Researcher: The target is a bacterial 3-oxoacyl-ACP reductase, and the binder is a nanobody. Both are numbered sequentially along the chain.

Target: MDLELKGKVAVVTGGSKGIGQAVAQAYLAEGVSVAIIARGQPGLDAAVALLTPHAQHGARVIAIAADLTDAAQAERAVAQAEADLGPIEILVNSAGAARRYDPDTLDAEKWQAAMNAKFFPYVYTQDAVLKRMRTRQRGSVVNIIGNGGKQPSVTHVAGGSANAALMLSTIGLAQHYVKHGIRINAINPGPTYTGRVDQALDVESKRLGISKEQALKDGQSRIPMGRYGKPEEVADVTLFLTSARASYVVGVVVPMNGGVTPTM

Starting nanobody: QVQLVETGGGLVQAGGSLRLSCAASGNIDGITAVGWFRQAPGKQRELVAAILRSGREIYADSVKGRFTISRDNTKGSVYLQMNSLKPEDTAVYYCAAGLRTRGVTGFAYWGRGTQVTVSS

Predicted structure:
Amino acid sequence: MDLELKGKVAVVTGGSKGIGQAVAQAYLAEGVSVAIIARGQPGLDAAVALLTPHAQHGARVIAIAADLTDAAQAERAVAQAEADLGPIEILVNSAGAARRYDPDTLDAEKWQAAMNAKFFPYVYTQDAVLKRMRTRQRGSVVNIIGNGGKQPSVTHVAGGSANAALMLSTIGLAQHYVKHGIRINAINPGPTYTGRVDQALDVESKRLGISKEQALKDGQSRIPMGRYGKPEEVADVTLFLTSARASYVVGVVVPMNGGVTPTM
Amino acid sequence: QVQLVETGGGLVQAGGSLRLSCAASGNIDGITAVGWFRQAPGKQRELVAAILRSGREIYADSVKGRFTISRDNTKGSVYLQMNSLKPEDTAVYYCAAGLRTRGVTGFAYWGRGTQVTVSS
């Protein structure tokens, strides 16, 4: 299946590691030029080196350091991406992570921190990109949103609330922007093997006095499919949703969790 | 505005060693990383190793423990020491520079490449 993405320009937030990096890699392999945006310059420098050999058909990868919790920085980063790569036709939001808290320790600052860490980076970047897409009457957005917005976890209520707000805003804005030739969708990835999961398995292994291999097996046994997802699997769905092959897909939140969350 | 010249390639027997050198000249102030990439016939180009301005080193899994990247800041040169070479290391090796210009980072400059051939 030809996704017909060659020659397009994408912005990927959180593209310096994890799912965002896998998304950037997949776009480059399809001939899409990519701007990755994240806070840390050293992480971006490393990611650009790792991503560069995957660029096909004249595609380029560039990196822009920005604090996306700051609306002015988000605006400047998006403007710079267009100046260097041309008109943005694709946005993938994957930045940000909210901390987990014991519910008994939640307070006003922790609630605010969760919204600042997850919700605002998405909407500030999306606002900057959507203004430009609207002028051109063309574009696609995929928001990568944690499953905690559908199925609460008692230690992730603040972050889950931010994810729920992102799902509502995705669906609501999609109904408006589709008349301007812009499709907006989301993905709820389930447990996905990333560097963060790898580190968590090291901690679990030491805490329980078991091998890391056994900790991995235990964690994967809780998933109906019997394994963690791969960042590349999330990237595949992302590329499809932003392609011409998904032209009638508007305002959906696609669960991809190996059967972990049996909800509508 | 940046010129990169690779040297040190050649023919070597399996188990042997080579040292590649990358000399950078021109406007080098904005360099954020120097990387070694390789491409074997019919294969996709891959990252071999990179050294960031911070000093952080990155290695492909296939070369960890065998290859070492280093930088001579006084000469502006970057080296790749390749030990315990294997036939699958046979490729054209390219030096490339990552630059930050007006807040944007990308690999914009590439050397012409140097052939490394490892015979069994």

Where is the site?

Modeller: It spans two target helices and the strand from Arg60 to Ala65. All structures and binding outcomes here are computed, not measured. Each design modifies the template, the best nanobody so far.

Researcher: Take the nanobody's CDR3: glycine 103 to tyrosine, glycine 106 to glutamate and phenylalanine 107 to leucine. The glycines graze the target's strand, and Phe107 rests on its Val48 and Ala49.

Modeller: That is a large predicted loss. No reliable pose emerges, so contacts cannot explain it.

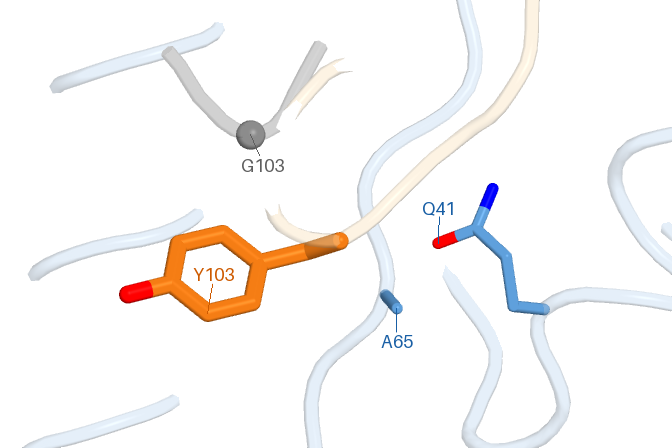
Glycine 103 to tyrosine, overlaid on the template's pose near target Gln41 and Ala65, with old side chains gray, new ones orange and the target blue. These views use one predicted model apiece and draw its polar contacts as dashes; some don't hold up in repeat predictions, and the text doesn't count them.

Researcher: What about valine 104 to arginine, threonine 105 to isoleucine and glycine 106 to tyrosine? Val104 touches target Ile62, Gln80 and Asp84, while Thr105 hydrogen-bonds to Gln41 and, backbone to backbone, Ala63.

Modeller: They are expected to hurt badly. The pose is uncertain, though losing threonine's hydroxyl may contribute.

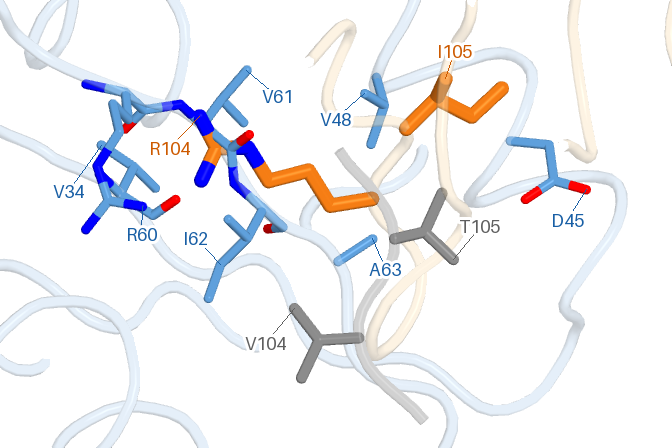
Valine 104 to arginine and threonine 105 to isoleucine, overlaid on the template's pose near target Arg60 to Ala63.

Researcher: And leucine 52 to valine in CDR2, with arginine 102 to tryptophan and phenylalanine 107 to tyrosine? Leu52 lies against target Asp45 and Ala46, and Arg102 skims Gln80.

Modeller: The predicted loss is large. Trp102 packs against target Gln80 and Tyr107 reaches Thr52, but Val52 gives up Ala46. The nanobody's Arg100 and Thr105 both release target Gln41, which may outweigh the added packing.

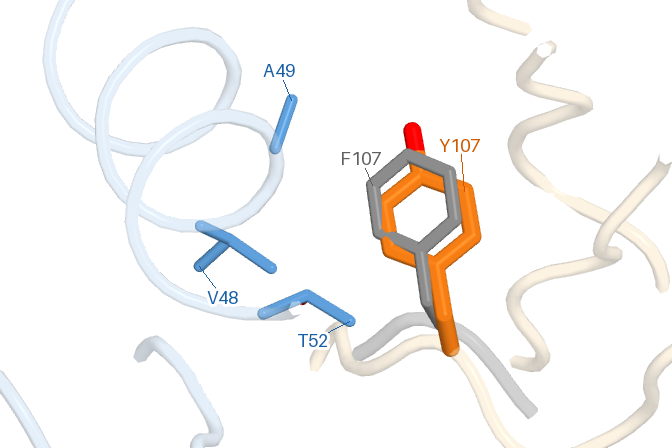
Phenylalanine 107 to tyrosine, with target Val48, Ala49 and Thr52.

Researcher: Consider arginine 56 to lysine and arginine 102 to leucine. Arg56, in CDR2, only brushes target Pro42 and Ala46.

Modeller: This is expected to hurt. Leu102 makes a backbone hydrogen bond to target Gln80, but Lys56 has no lasting contact and Val104 leaves target Asp84. The cause is unclear.

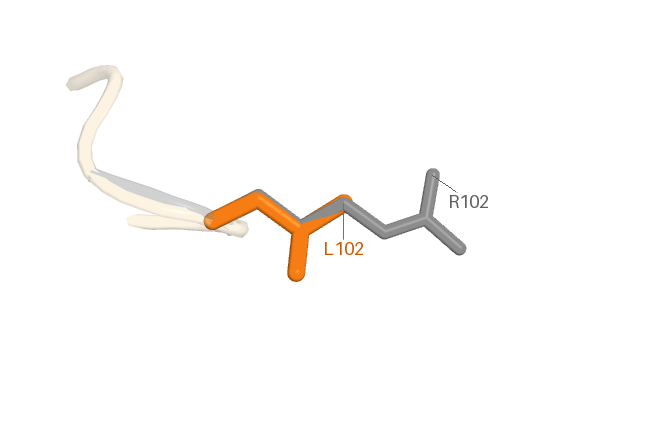
Arginine 102 to leucine, with no target residue near enough to draw.

Researcher: What of isoleucine 58 to leucine, glycine 103 to tyrosine and glycine 106 to glutamate? Ile58, in CDR2, sits on target Ala46.

Modeller: A predicted gain makes this the template. Leu58 keeps that contact. Tyr103 pairs backbones with target Ala65 and leans on Arg76, while Glu106 forms a salt bridge with Arg60 and touches Ile62. CDR3 probably grips the strand better, though no change is isolated. The same glycine replacements fared poorly alongside Leu107, so context matters.

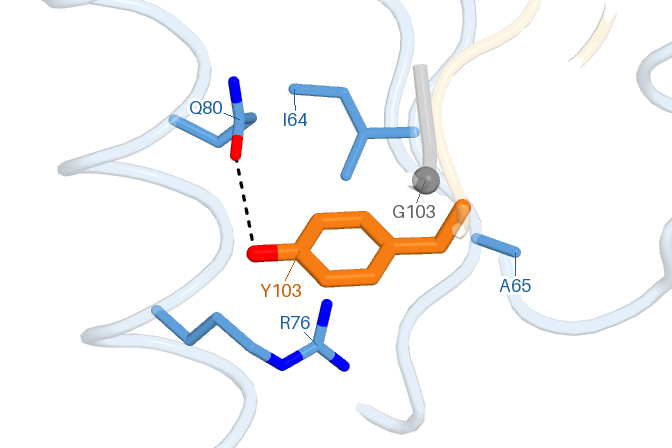
Glycine 103 to tyrosine, with target Ile64, Ala65, Arg76 and Gln80.

Researcher: From there, take arginine 100 to serine, valine 104 to tyrosine and glutamate 106 to methionine. Arg100 hydrogen-bonds to target Gln41, Val104 touches Ile62 and Gln80, and Glu106 holds Arg60.

Modeller: These are expected to hurt substantially. Tyr104 adds a hydrogen bond to target Asp84, but short Ser100 hardly reaches Gln41 and neutral Met106 cannot form the salt bridge. Tyr103 also loses its contacts. One new bond apparently cannot repay all that.

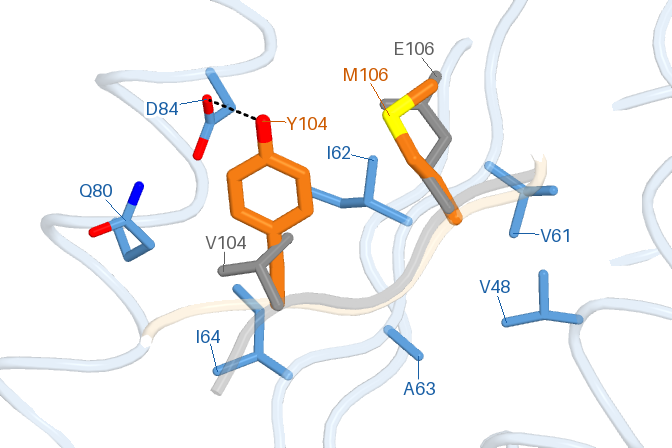
Valine 104 to tyrosine and glutamate 106 to methionine, with target Val48, Ile62, Gln80 and Asp84.

Researcher: How about threonine 105 to methionine and phenylalanine 107 to glutamine? Thr105 bonds to target Gln41 and Ala63, and Phe107 now covers Val48, Ala49 and Thr52.

Modeller: They bring a large predicted loss, without a dependable pose. Removing a bonding hydroxyl and putting an amide on a mostly nonpolar patch are both plausible causes.

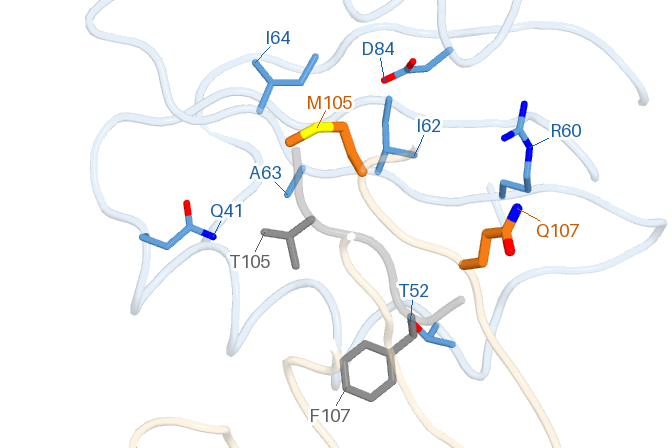
Threonine 105 to methionine and phenylalanine 107 to glutamine, with target Gln41, Thr52 and Ala63.

Researcher: Suppose we take leucine 58 to phenylalanine, tyrosine 103 to phenylalanine and glutamate 106 to threonine? They currently meet target Ala46, Ala65 and Arg76, and Arg60 and Ile62, respectively.

Modeller: That is expected to hurt greatly. Phe58 keeps target Ala46, and Phe103 keeps Ala65 but loses Arg76. Thr106 trades the salt bridge for a hydrogen bond to target Val61's backbone. Both arginine contacts vanish, a likely cost.

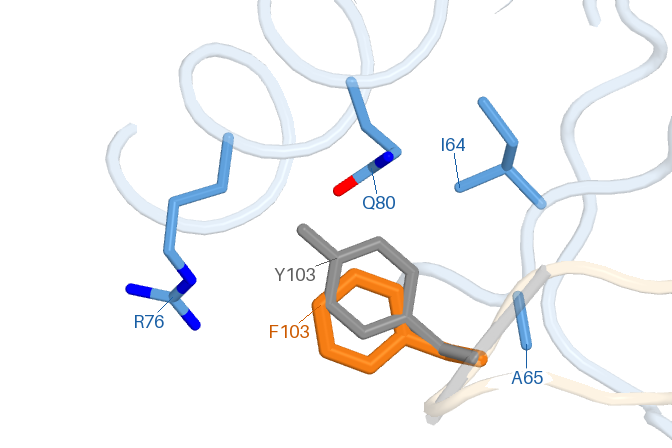
Tyrosine 103 to phenylalanine, with target Ile64, Ala65, Arg76 and Gln80.

Researcher: And arginine 100 to isoleucine with phenylalanine 107 to tryptophan, at the contacts with target Gln41 and the Val48 patch?

Modeller: The predicted loss is severe, and the placement uncertain. Isoleucine's side chain cannot hydrogen-bond, and tryptophan may be too bulky.

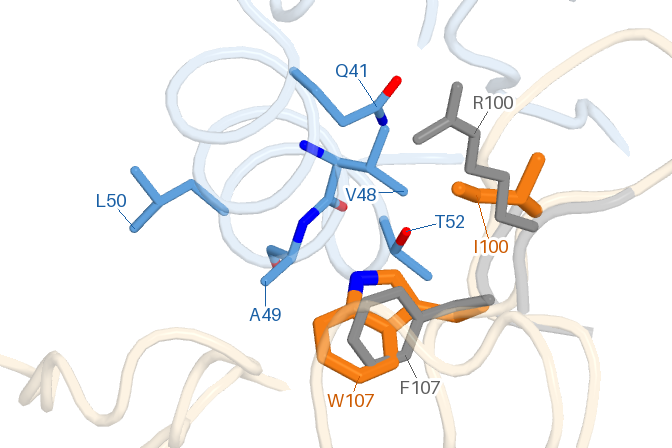
Arginine 100 to isoleucine and phenylalanine 107 to tryptophan, overlaid on the template's pose near target Gln41, Val48 and Thr52.

Researcher: What about arginine 56 to glutamate, arginine 100 to glutamine and phenylalanine 107 to leucine? Arg56 grazes target Ala46, and the others hold Gln41 and the Val48 patch.

Modeller: Together they are expected to hurt badly. With no trustworthy pose, none can be singled out.

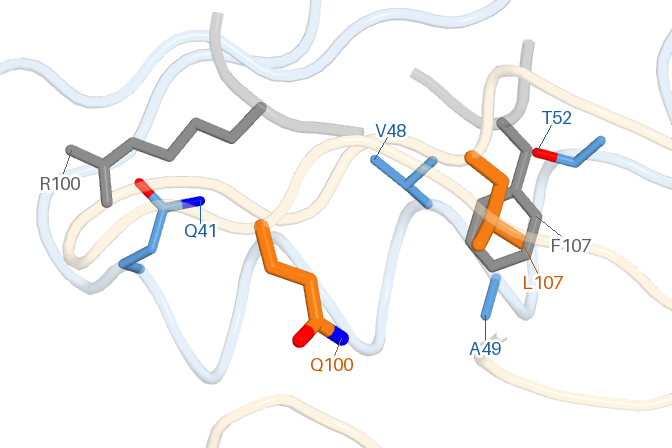
Arginine 100 to glutamine and phenylalanine 107 to leucine, overlaid on the template's pose near target Gln41, Val48 and Thr52.

Researcher: Take leucine 52 to valine, at target Asp45 and Ala46, with valine 104 to tyrosine, at Ile62 and Gln80.

Modeller: It is a predicted loss. Val52 keeps both contacts, and Tyr104 swaps target Gln80 for Asp84. As in the earlier Tyr104 design, neighboring Tyr103 leaves target Ala65 and Arg76, suggesting that the extra ring displaces the loop.

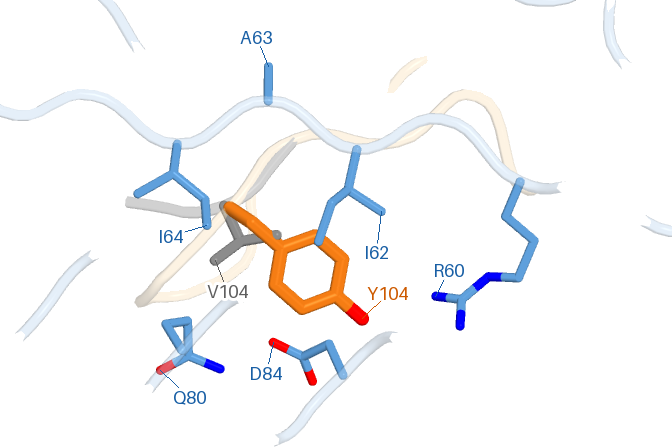
Valine 104 to tyrosine, with target Ile62, Gln80 and Asp84.

Researcher: And threonine 32 to tyrosine in CDR1, with tyrosine 103 to isoleucine? Thr32 touches target Asp45, and Tyr103 holds Ala65 and Arg76.

Modeller: The pair is expected to hurt. Tyr32 keeps target Asp45, and Arg100 gains a salt bridge to it. Ile103 retains the backbone bond but trades target Arg76 for Ile64 and Gln80, perhaps a poorer fit.

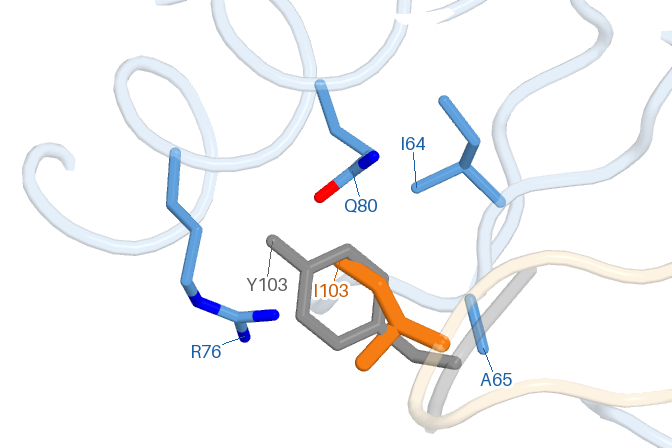
Tyrosine 103 to isoleucine, with target Ile64, Ala65, Arg76 and Gln80.

Researcher: Consider alanine 50 to arginine in CDR2, leucine 58 to alanine and tyrosine 103 to valine. Ala50 skims target Ala49, Leu58 covers Ala46, and Tyr103 reaches Arg76.

Modeller: That gives a large predicted loss and no reliable pose. Arginine may crowd the helix while the smaller residues surrender packing.

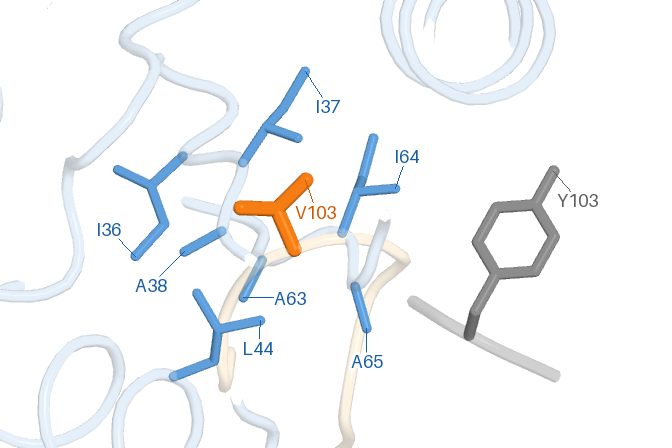
Tyrosine 103 to valine, overlaid on the template's pose near target Ala63, Ile64 and Ala65.

Researcher: What of alanine 33 to leucine, arginine 56 to glutamate and phenylalanine 107 to leucine? Ala33, in CDR1, has no lasting contact, Arg56 grazes target Ala46, and Phe107 covers the Val48 patch.

Modeller: This is expected to help, and becomes the template. Leu33 reaches target Asp45, Glu56 brushes Pro42, and Leu107 touches Val48 and Thr52. Glu56 and Leu107 fared badly with Gln100, so Leu33 filling space against the helix, or keeping Arg100, may make the difference.

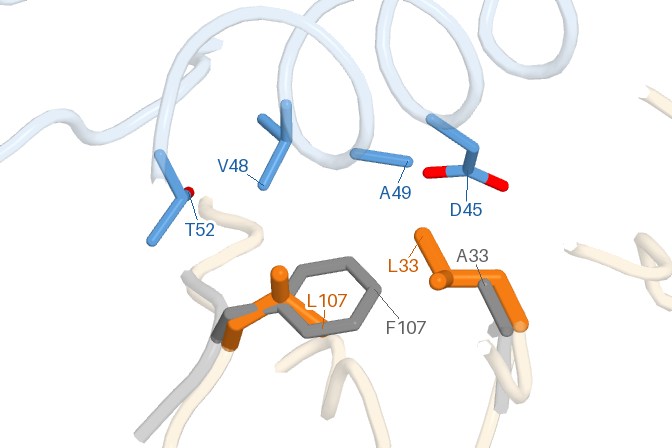
Alanine 33 to leucine and phenylalanine 107 to leucine, with target Asp45, Val48, Ala49 and Thr52.

Researcher: How about serine 54 to asparagine in CDR2 and glycine 98 to alanine in CDR3? Neither touches the target consistently.

Modeller: They yield a predicted gain and join the template. Asn54 only skims target Pro42 and Ala98 makes no steady contact, though Leu33 adds target Ala49. Alanine might stiffen the loop, but the contacts explain little.

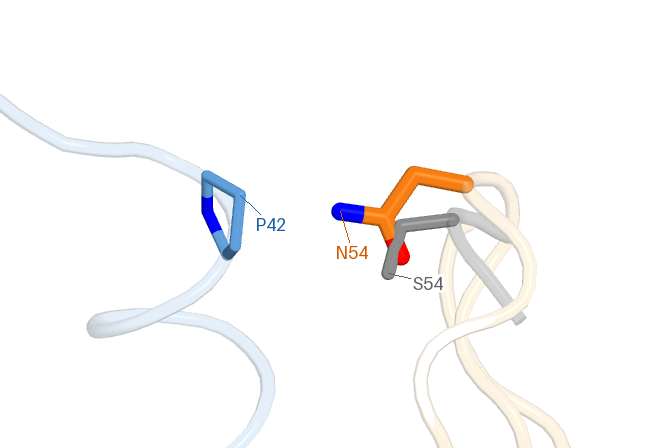
Serine 54 to asparagine, with target Pro42.

Researcher: And glycine 30 to asparagine in CDR1, arginine 100 to glutamine and arginine 102 to glycine? Only Arg100 has a steady partner, target Gln41.

Modeller: The prediction is essentially unchanged, so the template stays. Gln100 keeps the hydrogen bond, suggesting that a positive charge is dispensable here. Asn30 and Gly102 make no lasting contact, and framework Gln44 loses its bond to target His54.

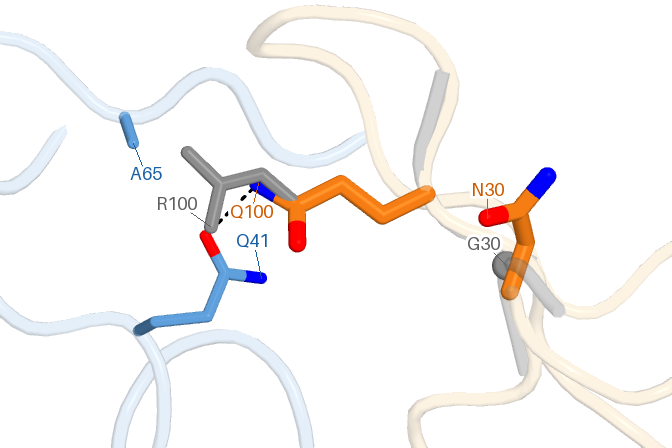
Arginine 100 to glutamine and glycine 30 to asparagine, with target Gln41 and Ala65.

Researcher: Which design comes out best?

Modeller: The one carrying Leu33, Asn54, Glu56, Leu58, Ala98, Tyr103, Glu106 and Leu107. It is a large predicted gain over the start, with a confidently modelled interface.

Final nanobody: QVQLVETGGGLVQAGGSLRLSCAASGNIDGITLVGWFRQAPGKQRELVAAILRNGEELYADSVKGRFTISRDNTKGSVYLQMNSLKPEDTAVYYCAAALRTRYVTELAYWGRGTQVTVSS

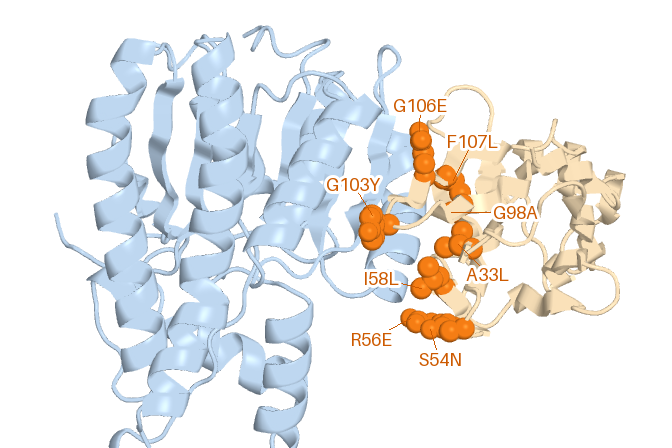
The final complex, with the target pale blue, the nanobody pale orange and side chains differing from the start as orange spheres.

Researcher: What does this target want from a binder?

Modeller: The predictions favor a CDR3 that pairs backbones with target Ala63 and Ala65. They favor Tyr103 against target Arg76, compact Val104 at Ile62, acidic Glu106 facing Arg60, and hydrogen bonds to Gln41 from Thr105 and a long polar residue at 100. The target helix from Pro42 to Pro53 suits nonpolar packing, supplied by nanobody leucines 33, 47, 52, 58 and 107 and Phe37.

They disfavor designs with bulk at nanobody position 104, no charge at 106, replacements for Tyr103 or Thr105, or tyrosine, tryptophan or glutamine at 107. Every change came with others, so these preferences are inferences.